# Substitutions in a minibinder against a TetR family regulator

The target was a TetR family transcriptional regulator from Mycobacteriales.

Target sequence: MPAAPRNPPRSPGRPASATREQVLDLARRSFLAGERVDVQAIAAELGLSRASVYRWFGSRDGLLGAVMAGEYETMIARADAHRRTKGAQRIVDVLNRVDRWMVASEAFRHYFDNEPVSGLRVLTAGDGPVQPRVVAAVEDLIARAEEQDGYRPPLDRGLLAYALVRLCEAFLYNDSVAGIRGDIDRLRAVQAALLGRSA

Starting minibinder: SKEEEEKREKKLLLIRIIIDVVIVLIILFKKSKNGDSPDKRKEAIGILLELIDSRFKKYGDDDEVKIVKKILKYIMSS

This is the structural model for those sequences.
Amino acid sequence: MPAAPRNPPRSPGRPASATREQVLDLARRSFLAGERVDVQAIAAELGLSRASVYRWFGSRDGLLGAVMAGEYETMIARADAHRRTKGAQRIVDVLNRVDRWMVASEAFRHYFDNEPVSGLRVLTAGDGPVQPRVVAAVEDLIARAEEQDGYRPPLDRGLLAYALVRLCEAFLYNDSVAGIRGDIDRLRAVQAALLGRSA
Amino acid sequence: SKEEEEKREKKLLLIRIIIDVVIVLIILFKKSKNGDSPDKRKEAIGILLELIDSRFKKYGDDDEVKIVKKILKYIMSS
Repeated sequence: MPAAPRNPPRSPGRPASATREQVLDLARRSFLAGERVDVQAIAAELGLSRASVYRWFGSRDGLLGAVMAGEYETMIARADAHRRTKGAQRIVDVLNRVDRWMVASEAFRHYFDNEPVSGLRVLTAGDGPVQPRVVAAVEDLIARAEEQDGYRPPLDRGLLAYALVRLCEAFLYNDSVAGIRGDIDRLRAVQAALLGRSA
Repeated sequence: SKEEEEKREKKLLLIRIIIDVVIVLIILFKKSKNGDSPDKRKEAIGILLELIDSRFKKYGDDDEVKIVKKILKYIMSS
């Protein structure tokens, strides 16, 4: 059976509709290019008011948070899809790979260099646009290891995910450290200790 | 000023991160007390103590940092 056809293309000169995802996609491209995310410019390109964008995301920080949380979610899923280990080691390896990606990211480095206070607030606030989603993604990873590998976390899953994420914040966002390779190795060691041994 | 306000906000955010690290240290220390004390747990505690000490040196003797230091000393003096 052939798939149902998609809607036909719309007339030139007016977008069919602008969606929350289209705003997010433009913001993501600007962020990844090392450019300042400009809500007014994004809204204008999509034929939206700034008010419409703010209605969806709350603020520029909310939009940036959605981009960064989405990047994290993508990277954790990708790392887990390519995993070669199980249980606690799977979780450690996945988090380590995501951490290395974050440290190597020109986009994140550029953002932190240009907007250090805003960046720290956006990424780490417990009621902000990033940290709760990152914790949820890590909690889901732990749950997958429980279900698929028989991993038995030594702590409540939610508390463990929260602790792992706060450790990441401490080692990677430390103003005095500059987010470097040695800190990733120490972070891995502490997270591994918290996750415990498999069997 | 704006610059002074930003410095203060950044400091408070970093202090909060230190408090979160202390919480993780308490968890790891409690697990060590239960008689299952692998070398990795001791290593992790050492790493966290080093991180905390580095942060205390950076931020000086602010009242918040002093309180965190006192709490940590109390917990570690088992």

All structures and binding effects reported here were computed; none were measured.

## The middle of helix 1 and its flanks

The first mutant changed the binder's I to Q at position 17 and D to Y at position 20. Its predicted annotation was affinity-enhancing, and it became the incumbent. Q17 kept the isoleucine's contact with target A170 and added a hydrogen bond to the backbone of E169. D20 had formed a salt bridge with target R166 but lay near the like charge of E169, whereas Y20 rested against R166 and hydrogen-bonded to it. The added backbone bond, relief of repulsion, or both may have helped.

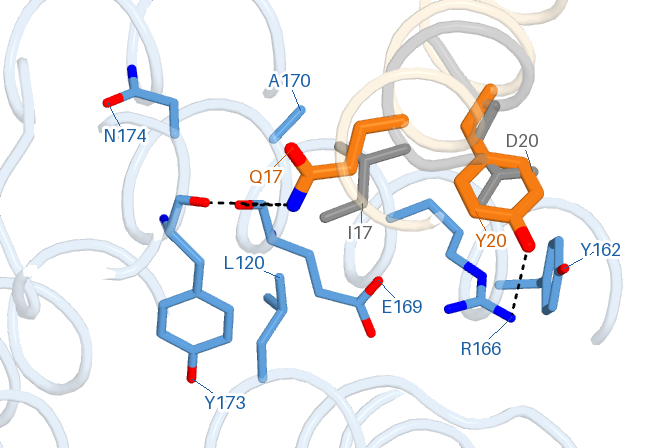
I to Q at position 17 and D to Y at position 20, near target R166, E169 and A170, with old side chains gray, new ones orange and target residues blue. Dashes in these pictures mark polar contacts in a single prediction; the text goes by what most predictions agree on, which may be fewer bonds.

The next mutant combined E to Y at position 6, I to S at 27, K to W at 40 and K to N at 58. Versus the incumbent, it was predicted to be a much weaker binder. Y6 settled against target V117, and W40 against A193 and S198. However, S27 retained little of the isoleucine's contact with target L155, and N58 lost the salt bridge to D175. Binder L14 also left target L120 and N174. These losses apparently outweighed the new aromatic contacts.

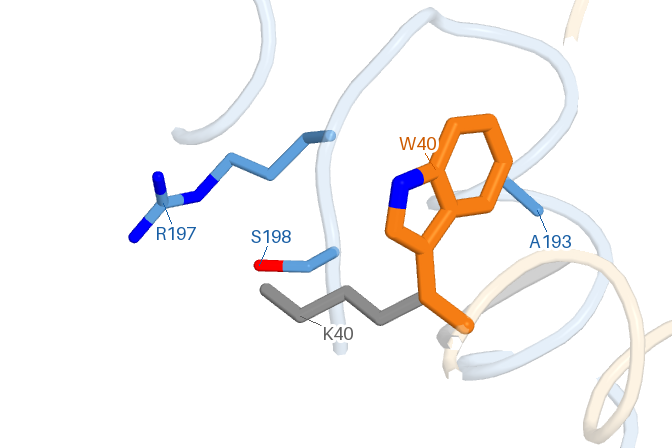
K to W at position 40, beside target A193, R197 and S198.

For Q to S at position 17, A to I at 44, I to A at 47 and K to Q at 58, the computed call was much worse. No reliable binding arrangement emerged. The substitutions shortened the side chain bonded to the target's E169 backbone, added bulk against V190, trimmed the one covering F171, R186 and V190, and removed the charge paired with D175. Any of these could have been responsible.

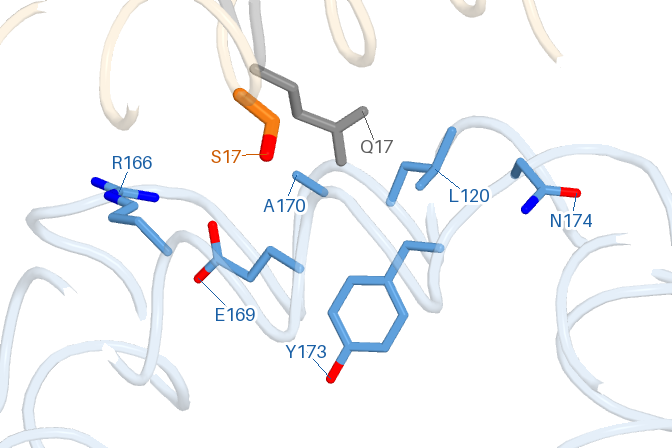
Q to S at position 17, with target E169, A170 and Y173.

## Helix 2 and the loop before it

S to A at position 32 with E to D at 50 was annotated as affinity-neutral in the prediction, and the incumbent stayed. Loop position 32 had no lasting target contact in either form. D50 preserved the salt bridge with target R186, suggesting that a shorter acid could serve there.

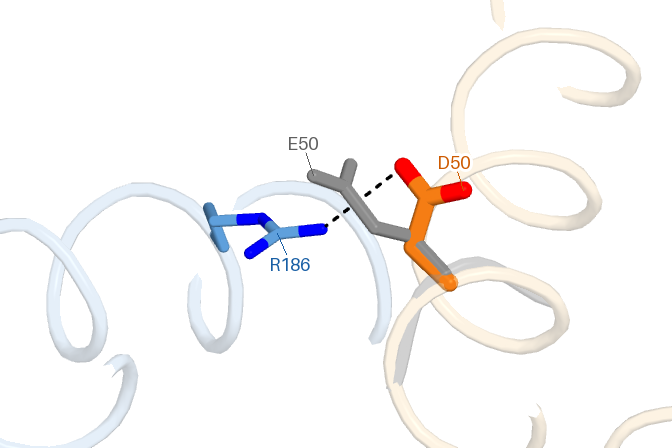
E to D at position 50, opposite target R186.

The mutant with L to E at position 13 and I to E at 47 was expected to bind far more weakly than the incumbent. It could not be placed on the target with confidence. Binder L13 had lain against target L120 and R121, and I47 against F171, R186 and V190. Although both sites included an arginine, a carboxylate probably made a poor replacement for a hydrocarbon side chain beside their nonpolar residues.

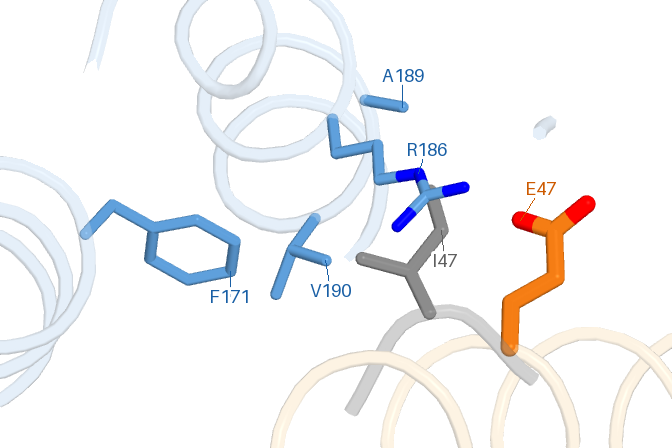
I to E at position 47, among target F171, R186 and V190.

I to L at position 27, A to L at 44 and R to M at 55 together drew a predicted call of much worse. The model found no dependable complex. Methionine could not supply the side-chain hydrogen bond that R55 had made to the target's A170 backbone. The leucines also altered the shape facing target L155 and the bulk facing V190, so the cause remained unresolved.

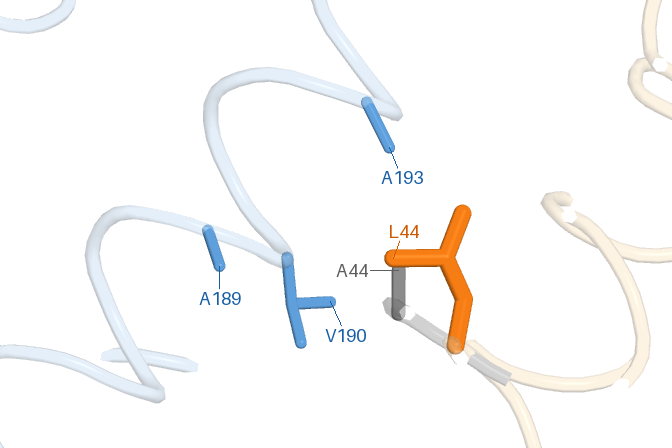
A to L at position 44, facing target A189, V190 and A193.

The predicted annotation for K to M at position 31, D to R at 36 and A to I at 44 was strongly affinity-reducing. Yet each new residue added contacts. M31 lay against target P154, R36 reached G196 and hydrogen-bonded to the A193 backbone, and I44 spread from V190 to A189 and A193. Binder L14 lost target N174, but the contacts did not account for so large a decline. Crowding at position 44 was one possibility.

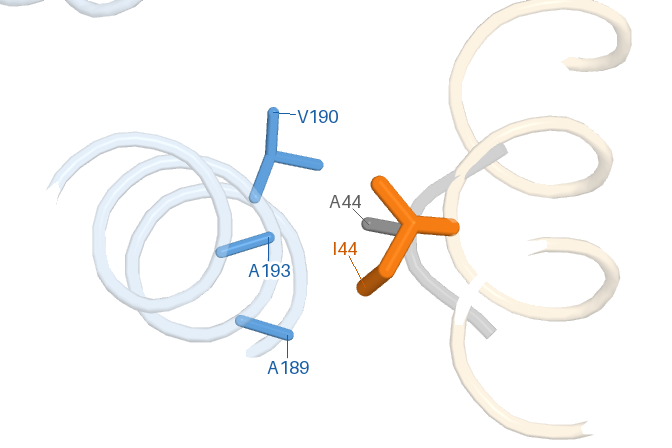
A to I at position 44, with target A189, V190 and A193.

With V to Y at position 24, A to Y at 44 and E to W at 50, the binder was modelled as far weaker than the incumbent. No credible bound structure was obtained. Compact V24 and A44 had fitted against target L167, L194 and V190, where aromatic rings may have lacked room. Tryptophan also removed the charge that had paired with target R186.

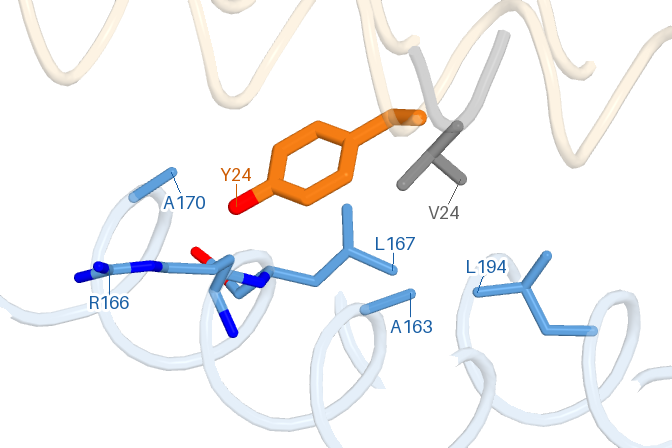
V to Y at position 24, near target A163, L167 and L194.

## The length of helix 1 and the interface rim

Another mutant carried L to I at position 14, Y to N at 20, V to I at 24 and E to D at 50. The computed call was no appreciable difference, so the incumbent was kept. I14 lost the leucine's contacts with target L120 and N174, N20 touched R166 without a hydrogen bond, and D50 this time only grazed R186. Meanwhile I24 added target A163 to L167 and L194, and binder R16 gained hydrogen bonds to target T124. Gains and losses may have cancelled.

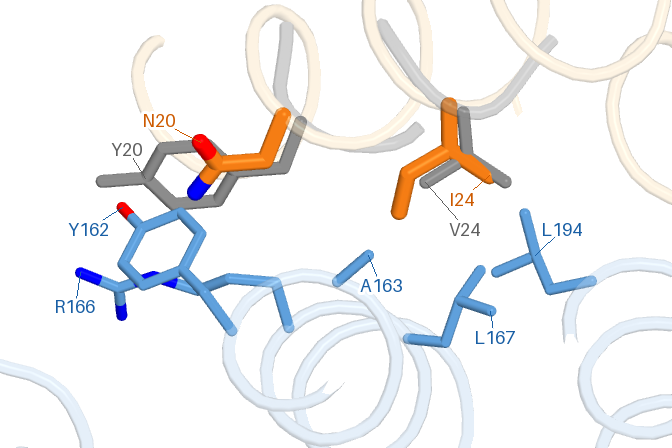
V to I at position 24 and Y to N at position 20, with target A163, R166, L167 and L194.

L to M at position 14 with R to Q at 41 received a predicted annotation of affinity-neutral and was not retained. M14 kept target N174 but lost L120. Q41 hydrogen-bonded to the backbone of target A193, which the arginine had scarcely reached, while binder Q17 lost contact with A170. Position 14 again appeared to tolerate a different hydrophobic residue.

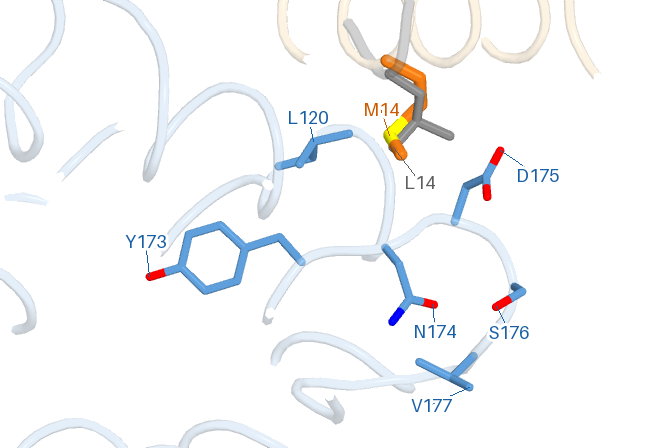
L to M at position 14, near target L120, N174 and D175.

The mutant combining E to L at position 6, K to Y at 31, D to E at 36 and E to Q at 50 was predicted to bind more weakly than the incumbent. L6 gained contact with target P116 and V117. Y31 lay against P154, L155 and L194 and hydrogen-bonded to the L194 backbone, while E36 only brushed R197. Uncharged Q50 gave up the salt bridge to target R186. That loss may have contributed, although the bridge had also faded in an earlier neutral mutant.

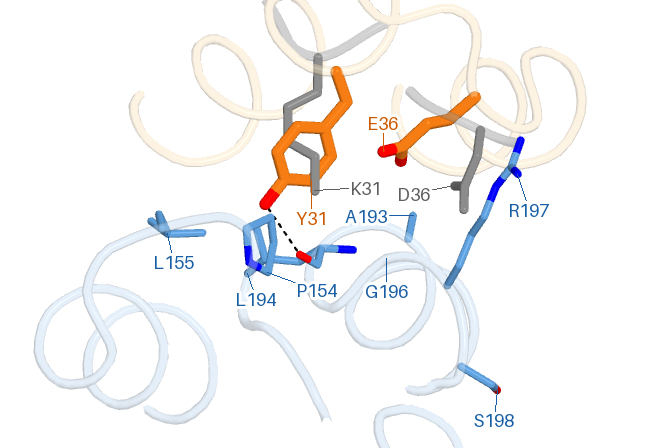
K to Y at position 31 and D to E at position 36, with target P154, L155, L194 and R197.

## Contacts across both helices

For I to M at position 23, K to R at 31, L to V at 48 and L to Q at 51, the predicted call was better, and this mutant became the incumbent. M23 reached target Y162, A163 and R166, where the isoleucine had made no sustained contact. K31 had merely skimmed target P154, whereas R31 rested on P154 and L194 and hydrogen-bonded to the backbones of A193 and L194. V48 kept target V190 but lost F171, which Q51 still touched. Binder K10 also gained a salt bridge to D175, and I27 a contact with L194. The longer reach at positions 23 and 31 was a plausible explanation, though neither substitution was tested alone.

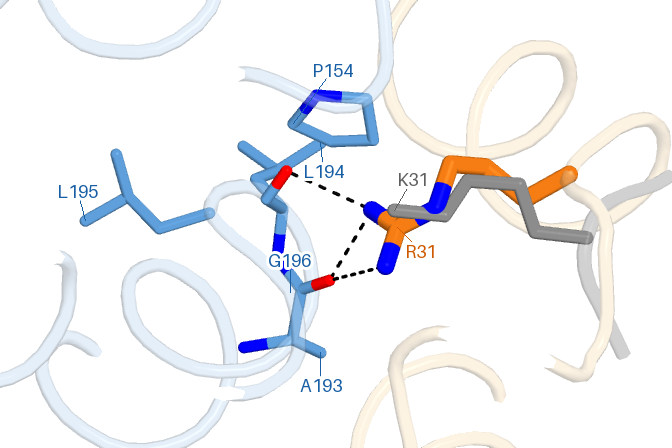
K to R at position 31, beside target P154, A193 and L194.

E to D at position 6, K to E at 10, I to M at 27 and L to V at 28 were jointly annotated as strongly affinity-reducing in the prediction. The binder shifted on the target. D6 remained marginal, and E10 lost the salt bridge to target D175, which it would be expected to repel. M27 moved from target L155 and L194 to L159, and V28 kept L194 but lost A193. Binder Y20 lost its hydrogen bond to R166, and M23 left Y162 and A163. Contacts gained by binder V24 and R31 apparently did not compensate.

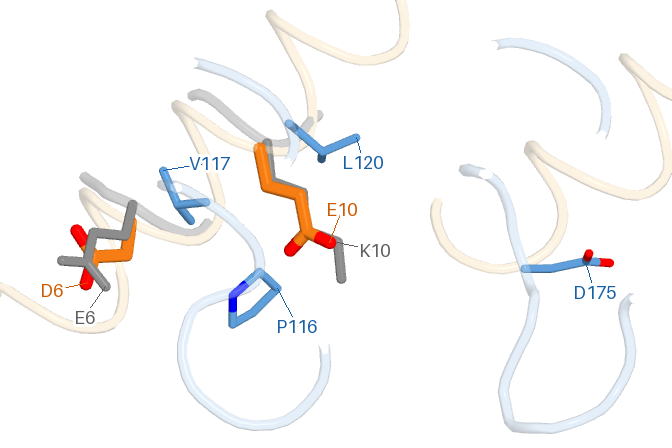
K to E at position 10 and E to D at position 6, near target V117, L120 and D175.

Versus the incumbent, the mutant with V to I at position 21, M to L at 23, A to F at 44 and I to E at 47 was expected to be a far weaker binder. Its position on the target was left uncertain. V21 had hardly reached target A170, while M23 had covered Y162, A163 and R166. Bulk at position 44 and charge at 47, both facing target V190, had appeared in earlier unfavorable mutants and were the likelier causes.

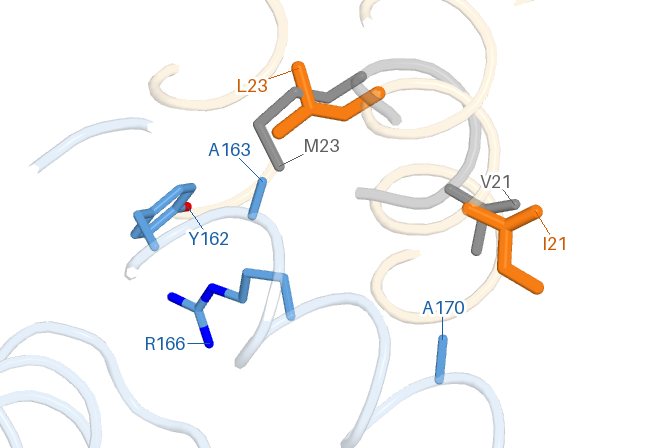
M to L at position 23 and V to I at position 21, with target Y162, A163, R166 and A170.

K to L at position 2, V to L at 21 and S to K at 54 drew a computed call of better, and all were carried forward. Positions 2 and 54 made no stable target contact before or after. L21 turned the valine's glancing approach to target A170 into firm contact. Filling that gap was the most direct explanation, although indirect effects of the other substitutions could not be excluded.

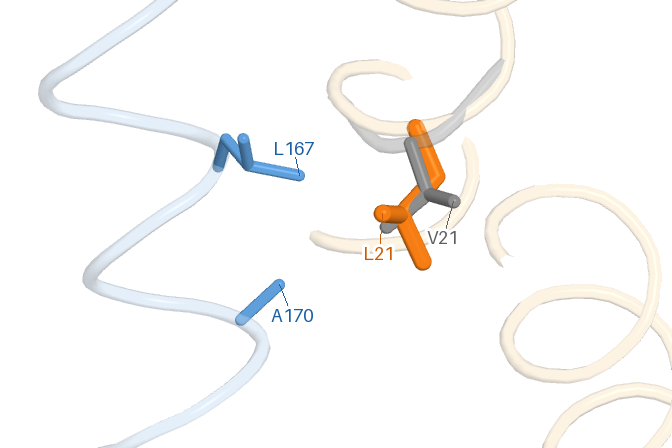
V to L at position 21, facing target L167 and A170.

## The resulting interface

This last mutant was the best overall. It was predicted to bind far better than the starting design, and its interface was modelled with confidence.

Final sequence: SLEEEEKREKKLLLIRQIIYLVMVLIILFKRSKNGDSPDKRKEAIGIVLEQIDKRFKKYGDDDEVKIVKKILKYIMSS

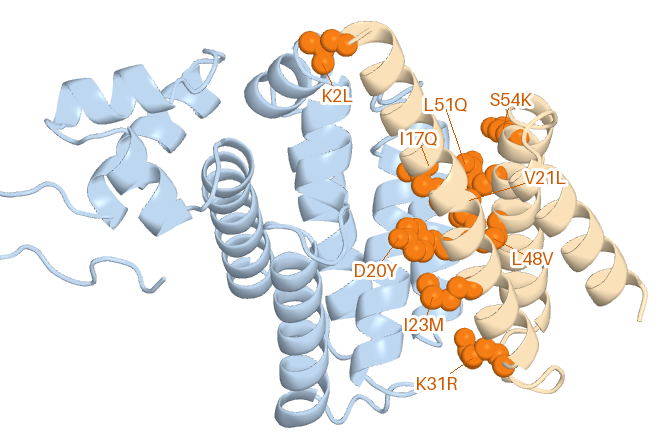
The final complex, with the target pale blue, the binder pale orange and side chains that differ from the start as orange spheres.

Because substitutions always came in groups, the preferences at individual positions were inferences. Along helix 1, the predictions favored hydrophobic binder residues: L13 against target L120 and R121, L21 against A170, M23 against Y162 and A163, a compact V or I at 24 against L167, and I27 and L28 against the patch formed by L155, A193 and L194. On helix 2, they favored small A44 and nonpolar I47 against target V190, with I47 also covering F171.

The favored polar residues bonded to the target's backbone or paired with its charges. Binder Q17, R31 and R55 reached the backbone around E169, A193 and A170, respectively. Binder K10 and K58 paired with target D175, E9 with R121, and an acid at 50 with R186. Y20 suited target R166 without placing a charge near E169, although asparagine there was tolerated in one combination.

Every mutant that enlarged A44, replaced I27 or I47, or removed the positive charge at 10, 55 or 58 was predicted to bind much more weakly. The predictions favored avoiding those changes, and extra contacts at the rim did not make up for them.